# Nanobody replacements against a Rosoideae LEA-2 protein

The target is the late embryogenesis abundant protein LEA-2 subgroup domain-containing protein from Rosoideae, possibly one domain of it.

Target sequence: MTVFGLTVMKVKTPKAKWGEINVQSLTSVPATPSFDTKFTTQIRIKNTNWGPFKFDAGTATFQYQGAAIGQVAIPKSKAGMRSTKKIDVEVSLNTNALTSSTSLGSDLSSGVLTVTSQVQLKGKVELMLIMKKNKNASMDCTVAFDLSAKNVKSLECK

Starting nanobody, numbered sequentially: QVQLQESGGGVVGPGGSLRLACAFSGRIDSILLIAWFRQTPGEERDFVAAILMSSGLTSYGDFVEGRFTITRDNAKNTVNLQMNFLKPEDTADYYCAAGTVDEDGKEDDYWGQGTQVTVSS

Predicted structure:
């Protein structure tokens, strides 16, 4: 029995993405302009390692054209070996804190509003208590809201 | 190549015990670890227990809480899961899996077909 077998077992970076987004409410007023929505979703953390990924509490952020419109806390948790951890969250977004924006009104009038979202979950992968490796699970997603249907038109994560 | 076959599943009352076995064959020298997972319909797979083949070091899922013990039987080429103090929540399909690496450093994983454990009053 050697350490050789364990050294070829490379620690892999866990991956995160949003699950299905379920819009609970959505208000769009192009004339103001204002946008306000509340939805539920899951953050899904896929861990393909032969050991748990234990991560600290973090914050997922949402932006319209780089300007912050909301955030949601992600609790400290873990994704077990060879599994996907799903954490339910409720997200509220609004444009109340935006300074003057000429594009918001026209985007709302067009019927689609595009939002970006990111998270970085910092943690450790623990290979059977032999090795611990710092890893970040990162997410960068783009959400397009259908304003007339009050629903999500598209969700793409990379 | 590695082949895995689970056995020992069945029906037991609350508080009862079962002993699962994972028989492994083929290129056993390539096996780095053997692990047990469980799954109920419509839910994510849960990690139950794992054993490193080289050192015998073990790891358990949090829900096990000392009730299960994973061991290797070198004479029979099996990895066994002794399950004690079973609860209805332990009802699931139980799968063994092997993490392998060959002489060229290629990593693979192999899965058994599963064995059903049912804990009913």
């Amino acid at each position: 029995m050697t350490v050789f077998g364990l050294t070829v077992m490379k620690v892999k970076t866990p991956k995160a993405k949003w699950g299905e987004i379920n819009v609970q409410s959505l208000t769009s007023v192009p004339a103001t302009p204002s946008f306000d929505t509340k939805f539920t979703t899951q953050i899904r953390i896929k861990n393909t390692n032969w050991g748990p990924f234990k991560f600290d509490a973090g914050t997922a952020t949402f932006q319209y054209q780089g300007a912050a419109i909301g955030q949601v806390a992600i609790p400290k948790s873990k994704a077990g070996m060879r599994s996907t951890k799903k954490i339910d969250v409720e997200v509220s977004l609004n444009t109340n804190a935006l300074t003057s924006s000429t594009s918001l009104g026209s985007d709302l009038s067009s019927g689609v509003l595009t939002v970006t979202s990111q998270v970085q979950l910092k943690g450790k992968v623990e290979l059977m208590l032999i090795m611990k490796k710092n890893k970040n699970a990162s997410m960068d997603c783009t959400v397009a809201f259908d304003l007339s249907a009050k629903n999500v038109k598209s969700l793409e994560c990379k | 190549q590695v082949q895995l076959q689970e056995s020992g599943g069945g029906v037991v009352g609350p508080g009862g015990s079962l002993r699962l076995a994972c028989a492994f064959s083929g290129r056993i020298d390539s096996i780095l670890l053997i692990a047990w997972f469980r799954q109920t319909p419509g839910e994510e797979r849960d990690f139950v227990a794992a054993i490193l083949m080289s050192s015998g070091l073990t790891s358990y899922g949090d829900f096990v809480e000392g009730r299960f013990t994973i061991t290797r039987d070198n004479a029979k080429n099996t990895v066994n899961l002794q399950m004690n103090f079973l609860k209805p929540e332990d009802t699931a399909d139980y799968y063994c899996a092997a993490g392998t690496v060959d002489e060229d450093g290629k990593e693979d994983d192999y899965w058994g077909q599963g064995t059903q454990v049912t804990v009913s009053s």

All structures, and all verdicts on whether binding rises, falls or holds, are computed rather than measured.

## A35->I

The binder's A35, in CDR1, grazes target W50. Would one expect A35->I to bind less well than the starting design?

Yes, weaker binding is expected. The variant has no reliable pose, so contacts cannot explain the loss, though isoleucine may be too bulky here. A35 stays.

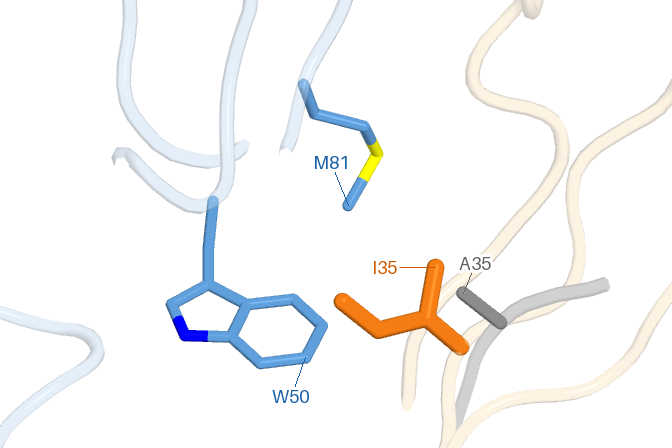
A35->I near target W50 and M81, with the old side chain gray, the new one orange and target residues blue. The close-ups each come from a single predicted structure, whose polar contacts are dashed; the text goes by what most predictions agree on, which may be fewer bonds.

## S59->E

In CDR2, S59 rests against target M128. Does S59->E raise, lower or preserve binding?

It raises predicted binding, making this the best design so far. E59 also rests against M128, so the contacts leave the gain unexplained.

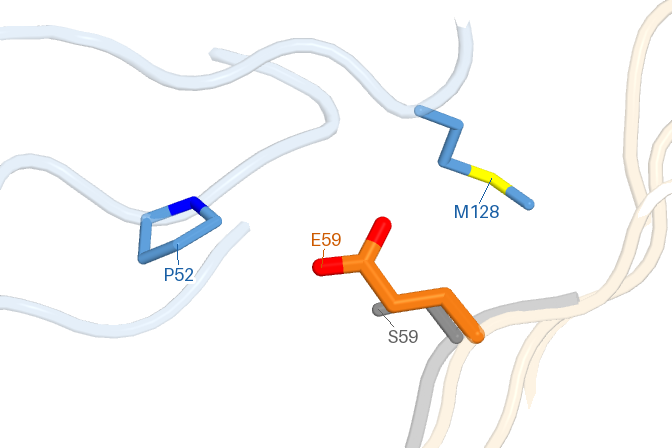
S59->E beside target P52 and M128.

## A98->I

CDR3's A98 just brushes target W50. Would A98->I bind more weakly or more strongly than the best design so far?

Probably neither; the predictions are roughly equal, and A98 stays. Isoleucine still only brushes W50, suggesting that its bulk adds little, although binder L32 gains contact with target L6.

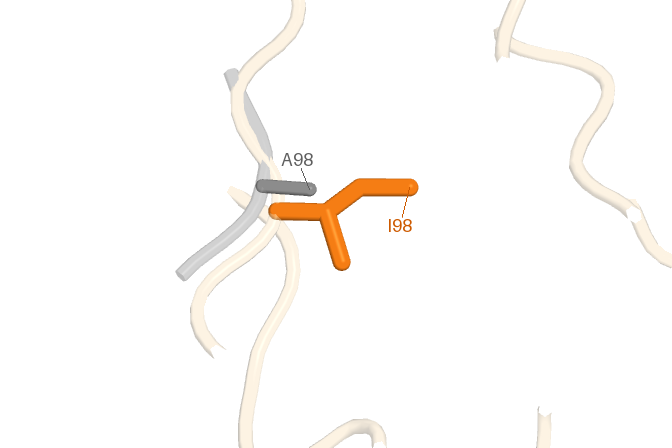
A98->I, with no target residue close enough to draw.

## E59->I and E103->Y

The binder's E59 lies against target M128, while E103 in CDR3 has no lasting target contact. What do E59->I and E103->Y together mean for binding?

Greatly reduced binding is predicted, with no dependable pose. Losing the helpful glutamate at 59 may contribute, but this step cannot separate the replacements. Neither is kept.

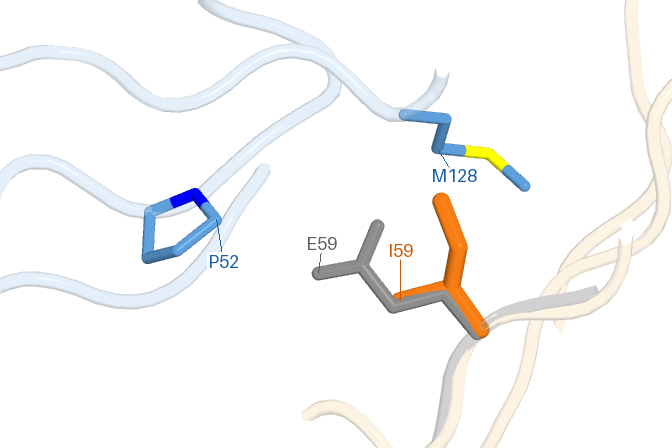
E59->I laid onto the earlier design's pose, near target P52 and M128.

## E103->M and E107->K

In CDR3, E103 has no steady partner, while E107 forms a salt bridge with target K12. Do E103->M and E107->K make the association less stable?

Yes, the modelled association is less stable, and both are dropped. No trustworthy pose emerges. Lysine might repel K12, but its effect is not isolated.

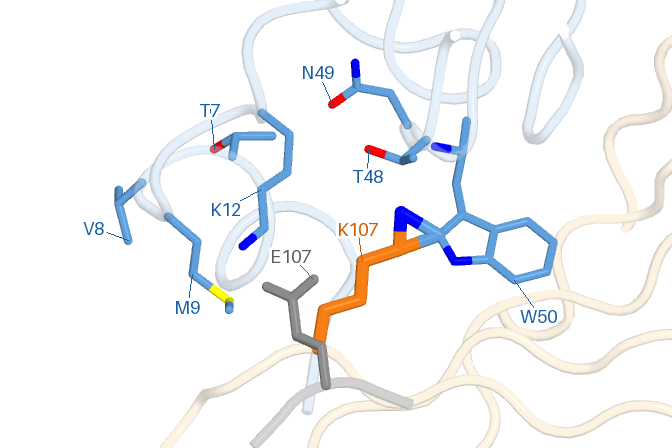
E107->K near target V8, M9, K12 and W50.

## D104->S

CDR3's D104 makes no sustained contact with the target. Would one anticipate poorer binding from D104->S?

No, comparable binding is anticipated. Serine finds no partner either, so this charge probably matters little. D104 remains.

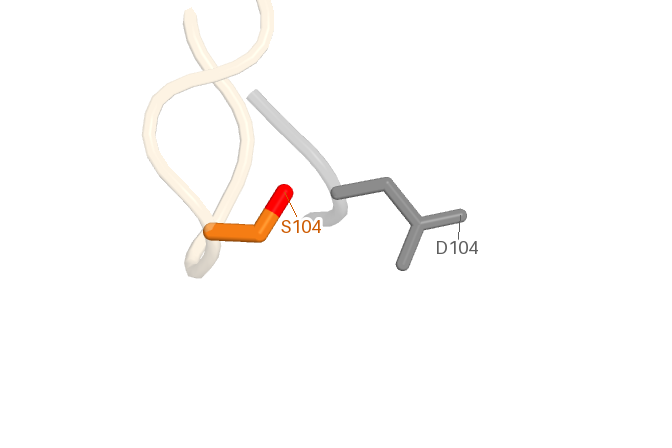
D104->S, with no target residue within drawing range.

## T100->V and D102->N

Neither T100 nor D102, both in CDR3, consistently touches the target. Do T100->V and D102->N raise, lower or preserve binding?

They preserve predicted binding and are not adopted. The new residues also lack steady contacts, which may be why removing a hydroxyl and a charge has little effect.

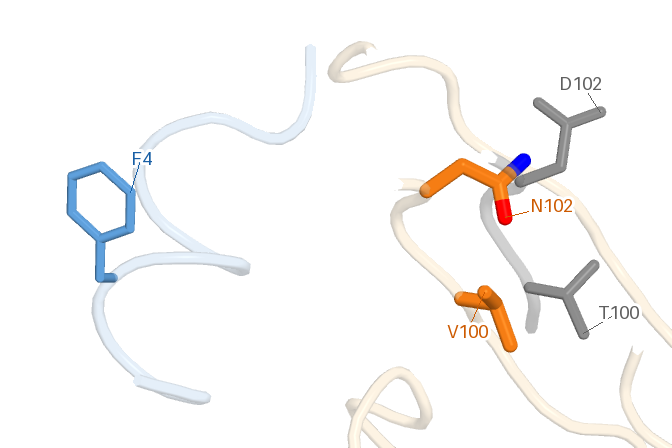
T100->V and D102->N, with target F4.

## L33->Q

CDR1's L33 sits against target W50. Would L33->Q bind more weakly or more strongly?

More weakly, according to the prediction, so L33 stays. Glutamine still meets W50, and binder D109 gains a hydrogen bond to it, but binder F37 loses its packing there. A polar amide probably suits this aromatic surface less well than leucine does.

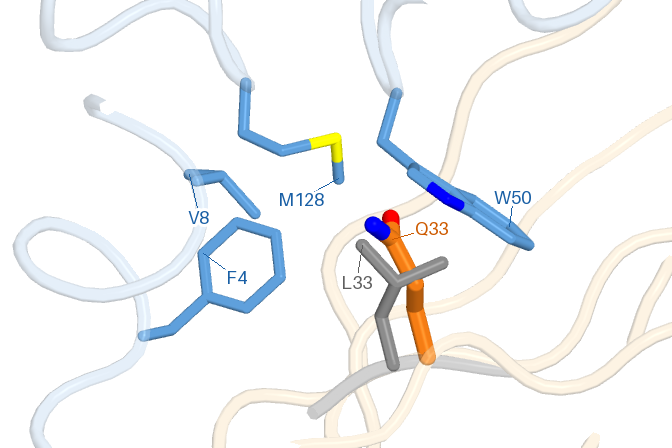
L33->Q among target F4, V8, W50 and M128.

## A97->F and E103->M

In CDR3, A97 lightly touches target W50, and E103 has no regular contact. What is the consequence of A97->F with E103->M?

Reduced binding is predicted, and both are discarded. Phenylalanine may crowd W50, but with two replacements and no reliable pose, the cause is uncertain.

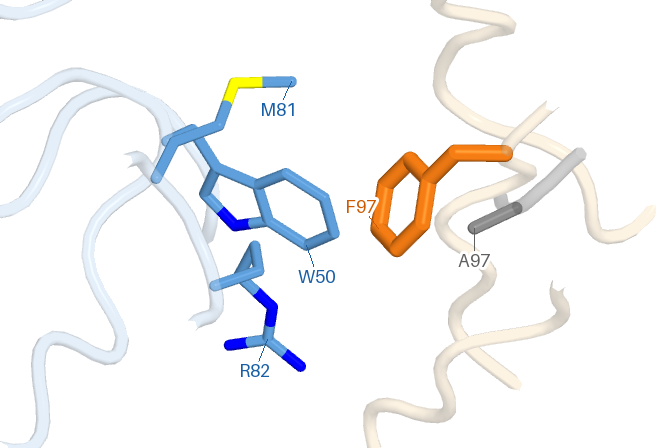
A97->F near target W50, M81 and R82.

## T58->V

CDR2's T58 skims target M128. Does T58->V destabilize the association?

No, computed stability is about the same, and T58 stays. Valine skims M128 too, plausibly because its shape resembles threonine's. A new hydrogen bond from binder S54 to the backbone of target V3 brings no clear benefit.

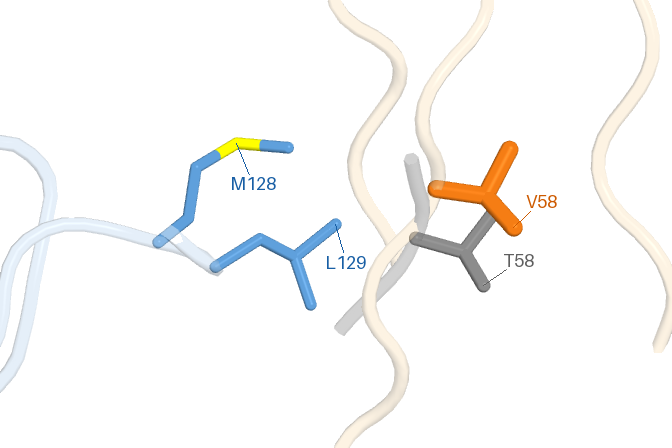
T58->V beside target M128 and L129.

## D29->S, A50->G and G99->P

CDR1's D29 has no steady contact, CDR2's A50 presses on target M81 and M128, and CDR3's G99 grazes target W50. Would one expect D29->S, A50->G and G99->P together to weaken binding?

No, much better binding is expected, and all three join the best design so far. P99 packs against target M9 and W50, while S29 and G50 have no lasting contacts. Binder E59 gains a salt bridge with target K78, and binder D109 a hydrogen bond to W50. Proline may stiffen the loop and glycine may make room, but no single replacement can be credited.

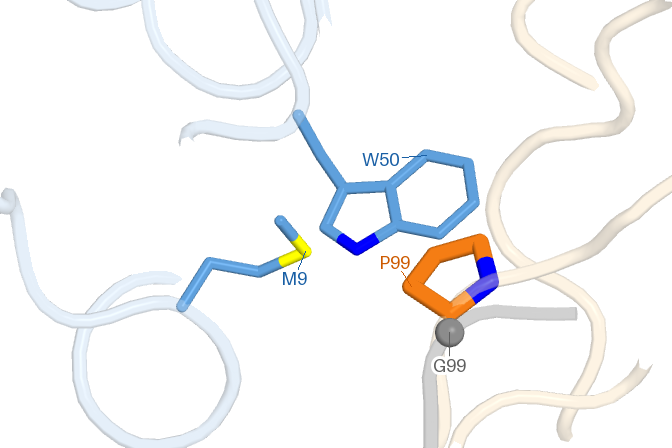
G99->P beside target M9 and W50.

## I34->L and S55->G

Neither CDR1's I34 nor CDR2's S55 holds a target contact. Do I34->L and S55->G raise, lower or preserve binding?

They raise predicted binding, and both are carried forward. Neither new residue steadily touches the target, and binder L57 loses contact with target L129. The contacts do not explain the gain; altered loop shape is one possibility.

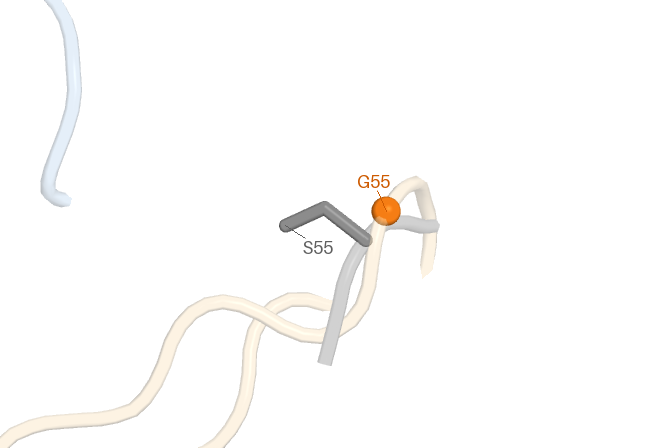
S55->G, with no target residue near enough to show.

## L33->Q and E107->Q

The binder's L33 now nestles among target W50, M81, M128 and L129, while its E107 leans on target M9. Would L33->Q with E107->Q bind more weakly or more strongly?

Far more weakly, the prediction says, and neither is kept. Q107 retains M9, but Q33 holds only W50 and M128. Binder D62 and P99 lose packing against target K78 and M128 respectively, while binder L32 gains target G5. Since L33->Q was unfavorable alone, poorer hydrophobic packing probably contributes.

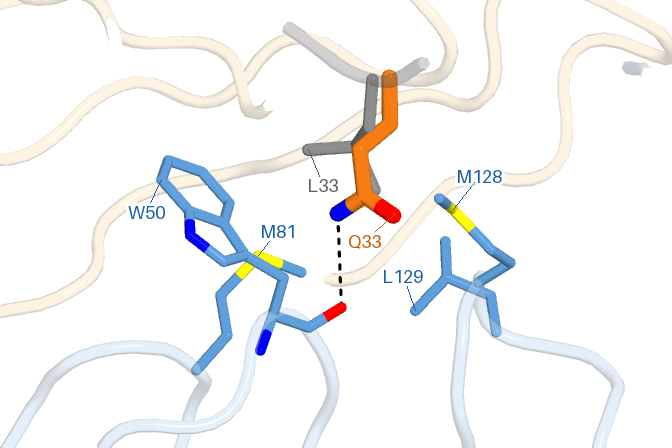
L33->Q among target W50, M81, M128 and L129.

## L33->F and P99->Y

The binder's L33 touches target W50, M81, M128 and L129, and its P99 shares W50 and M128. What follows from L33->F with P99->Y?

Predicted binding falls sharply, so both are rejected. The pose shifts: F33 keeps only W50 and M128, and Y99 meets target M9 and W50. In the binder framework, F47 loses target G80 and S83, and E44 trades target T84 for K85. Two aromatic rings may be more than this space can accommodate.

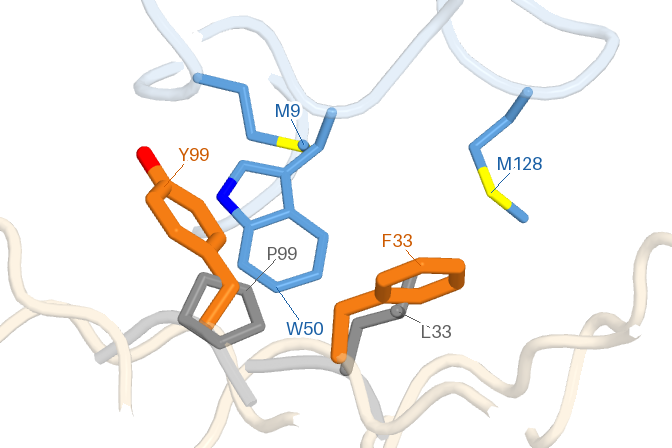
L33->F and P99->Y near target M9, W50 and M128, with the old binder laid onto the new pose.

## L52->R and D109->E

CDR2's L52 contacts target M128. CDR3's D109 touches and hydrogen-bonds to target W50, and forms a salt bridge with target R82. Do L52->R and D109->E make the association less stable?

No, the modelled association becomes more stable, and both are kept. R52 hydrogen-bonds to the M128 backbone and lies against target I130. E109 keeps the packing and salt bridge but loses the hydrogen bond. Binder V101 gains contact with target V8, and binder E107 a hydrogen bond to the backbone of target M9. Arginine's long stem and polar tip may suit this site, though either replacement could be responsible.

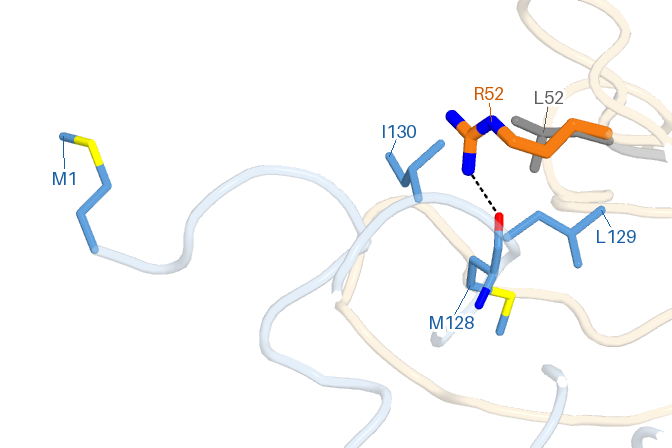
L52->R near target M128, L129 and I130.

## What this target wants

The best design overall carries D29->S, I34->L, A50->G, L52->R, S55->G, S59->E, G99->P and D109->E. It has a confidently modelled interface and is predicted to bind far better than the start.

Final sequence: QVQLQESGGGVVGPGGSLRLACAFSGRISSILLLAWFRQTPGEERDFVAGIRMSGGLTEYGDFVEGRFTITRDNAKNTVNLQMNFLKPEDTADYYCAAPTVDEDGKEDEYWGQGTQVTVSS

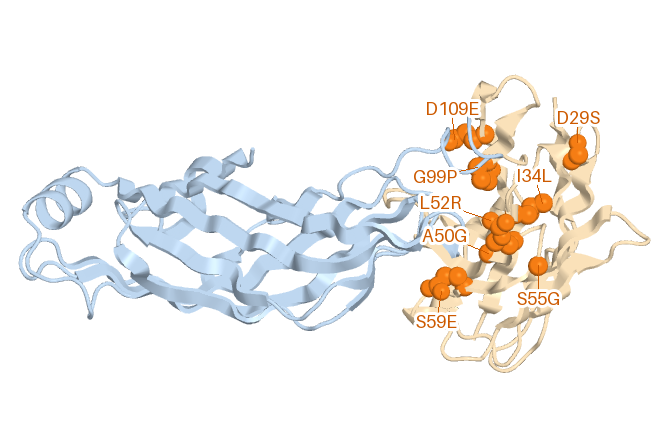
The final complex, with the target pale blue, the binder pale orange and side chains that differ from the start as orange spheres.

The predictions favor a snug hydrophobic center, with binder L33, F37, F47, A97 and P99 covering the patch formed by target W50, M81 and M128. Around it they favor acidic side chains: binder E59 and D62 pair with target K78, D62 also with target K85, and binder E109 with target R82. Binder R52 and E107 bond to the target's backbone, while binder V101 covers target V8 and M9.

The predictions argue against glutamine at binder position 33 and isoleucine at 35. Aromatic residues at 33, 97 and 99, isoleucine at 59, lysine at 107 and hydrophobic replacements for E103 also look risky, although each appears only alongside another replacement.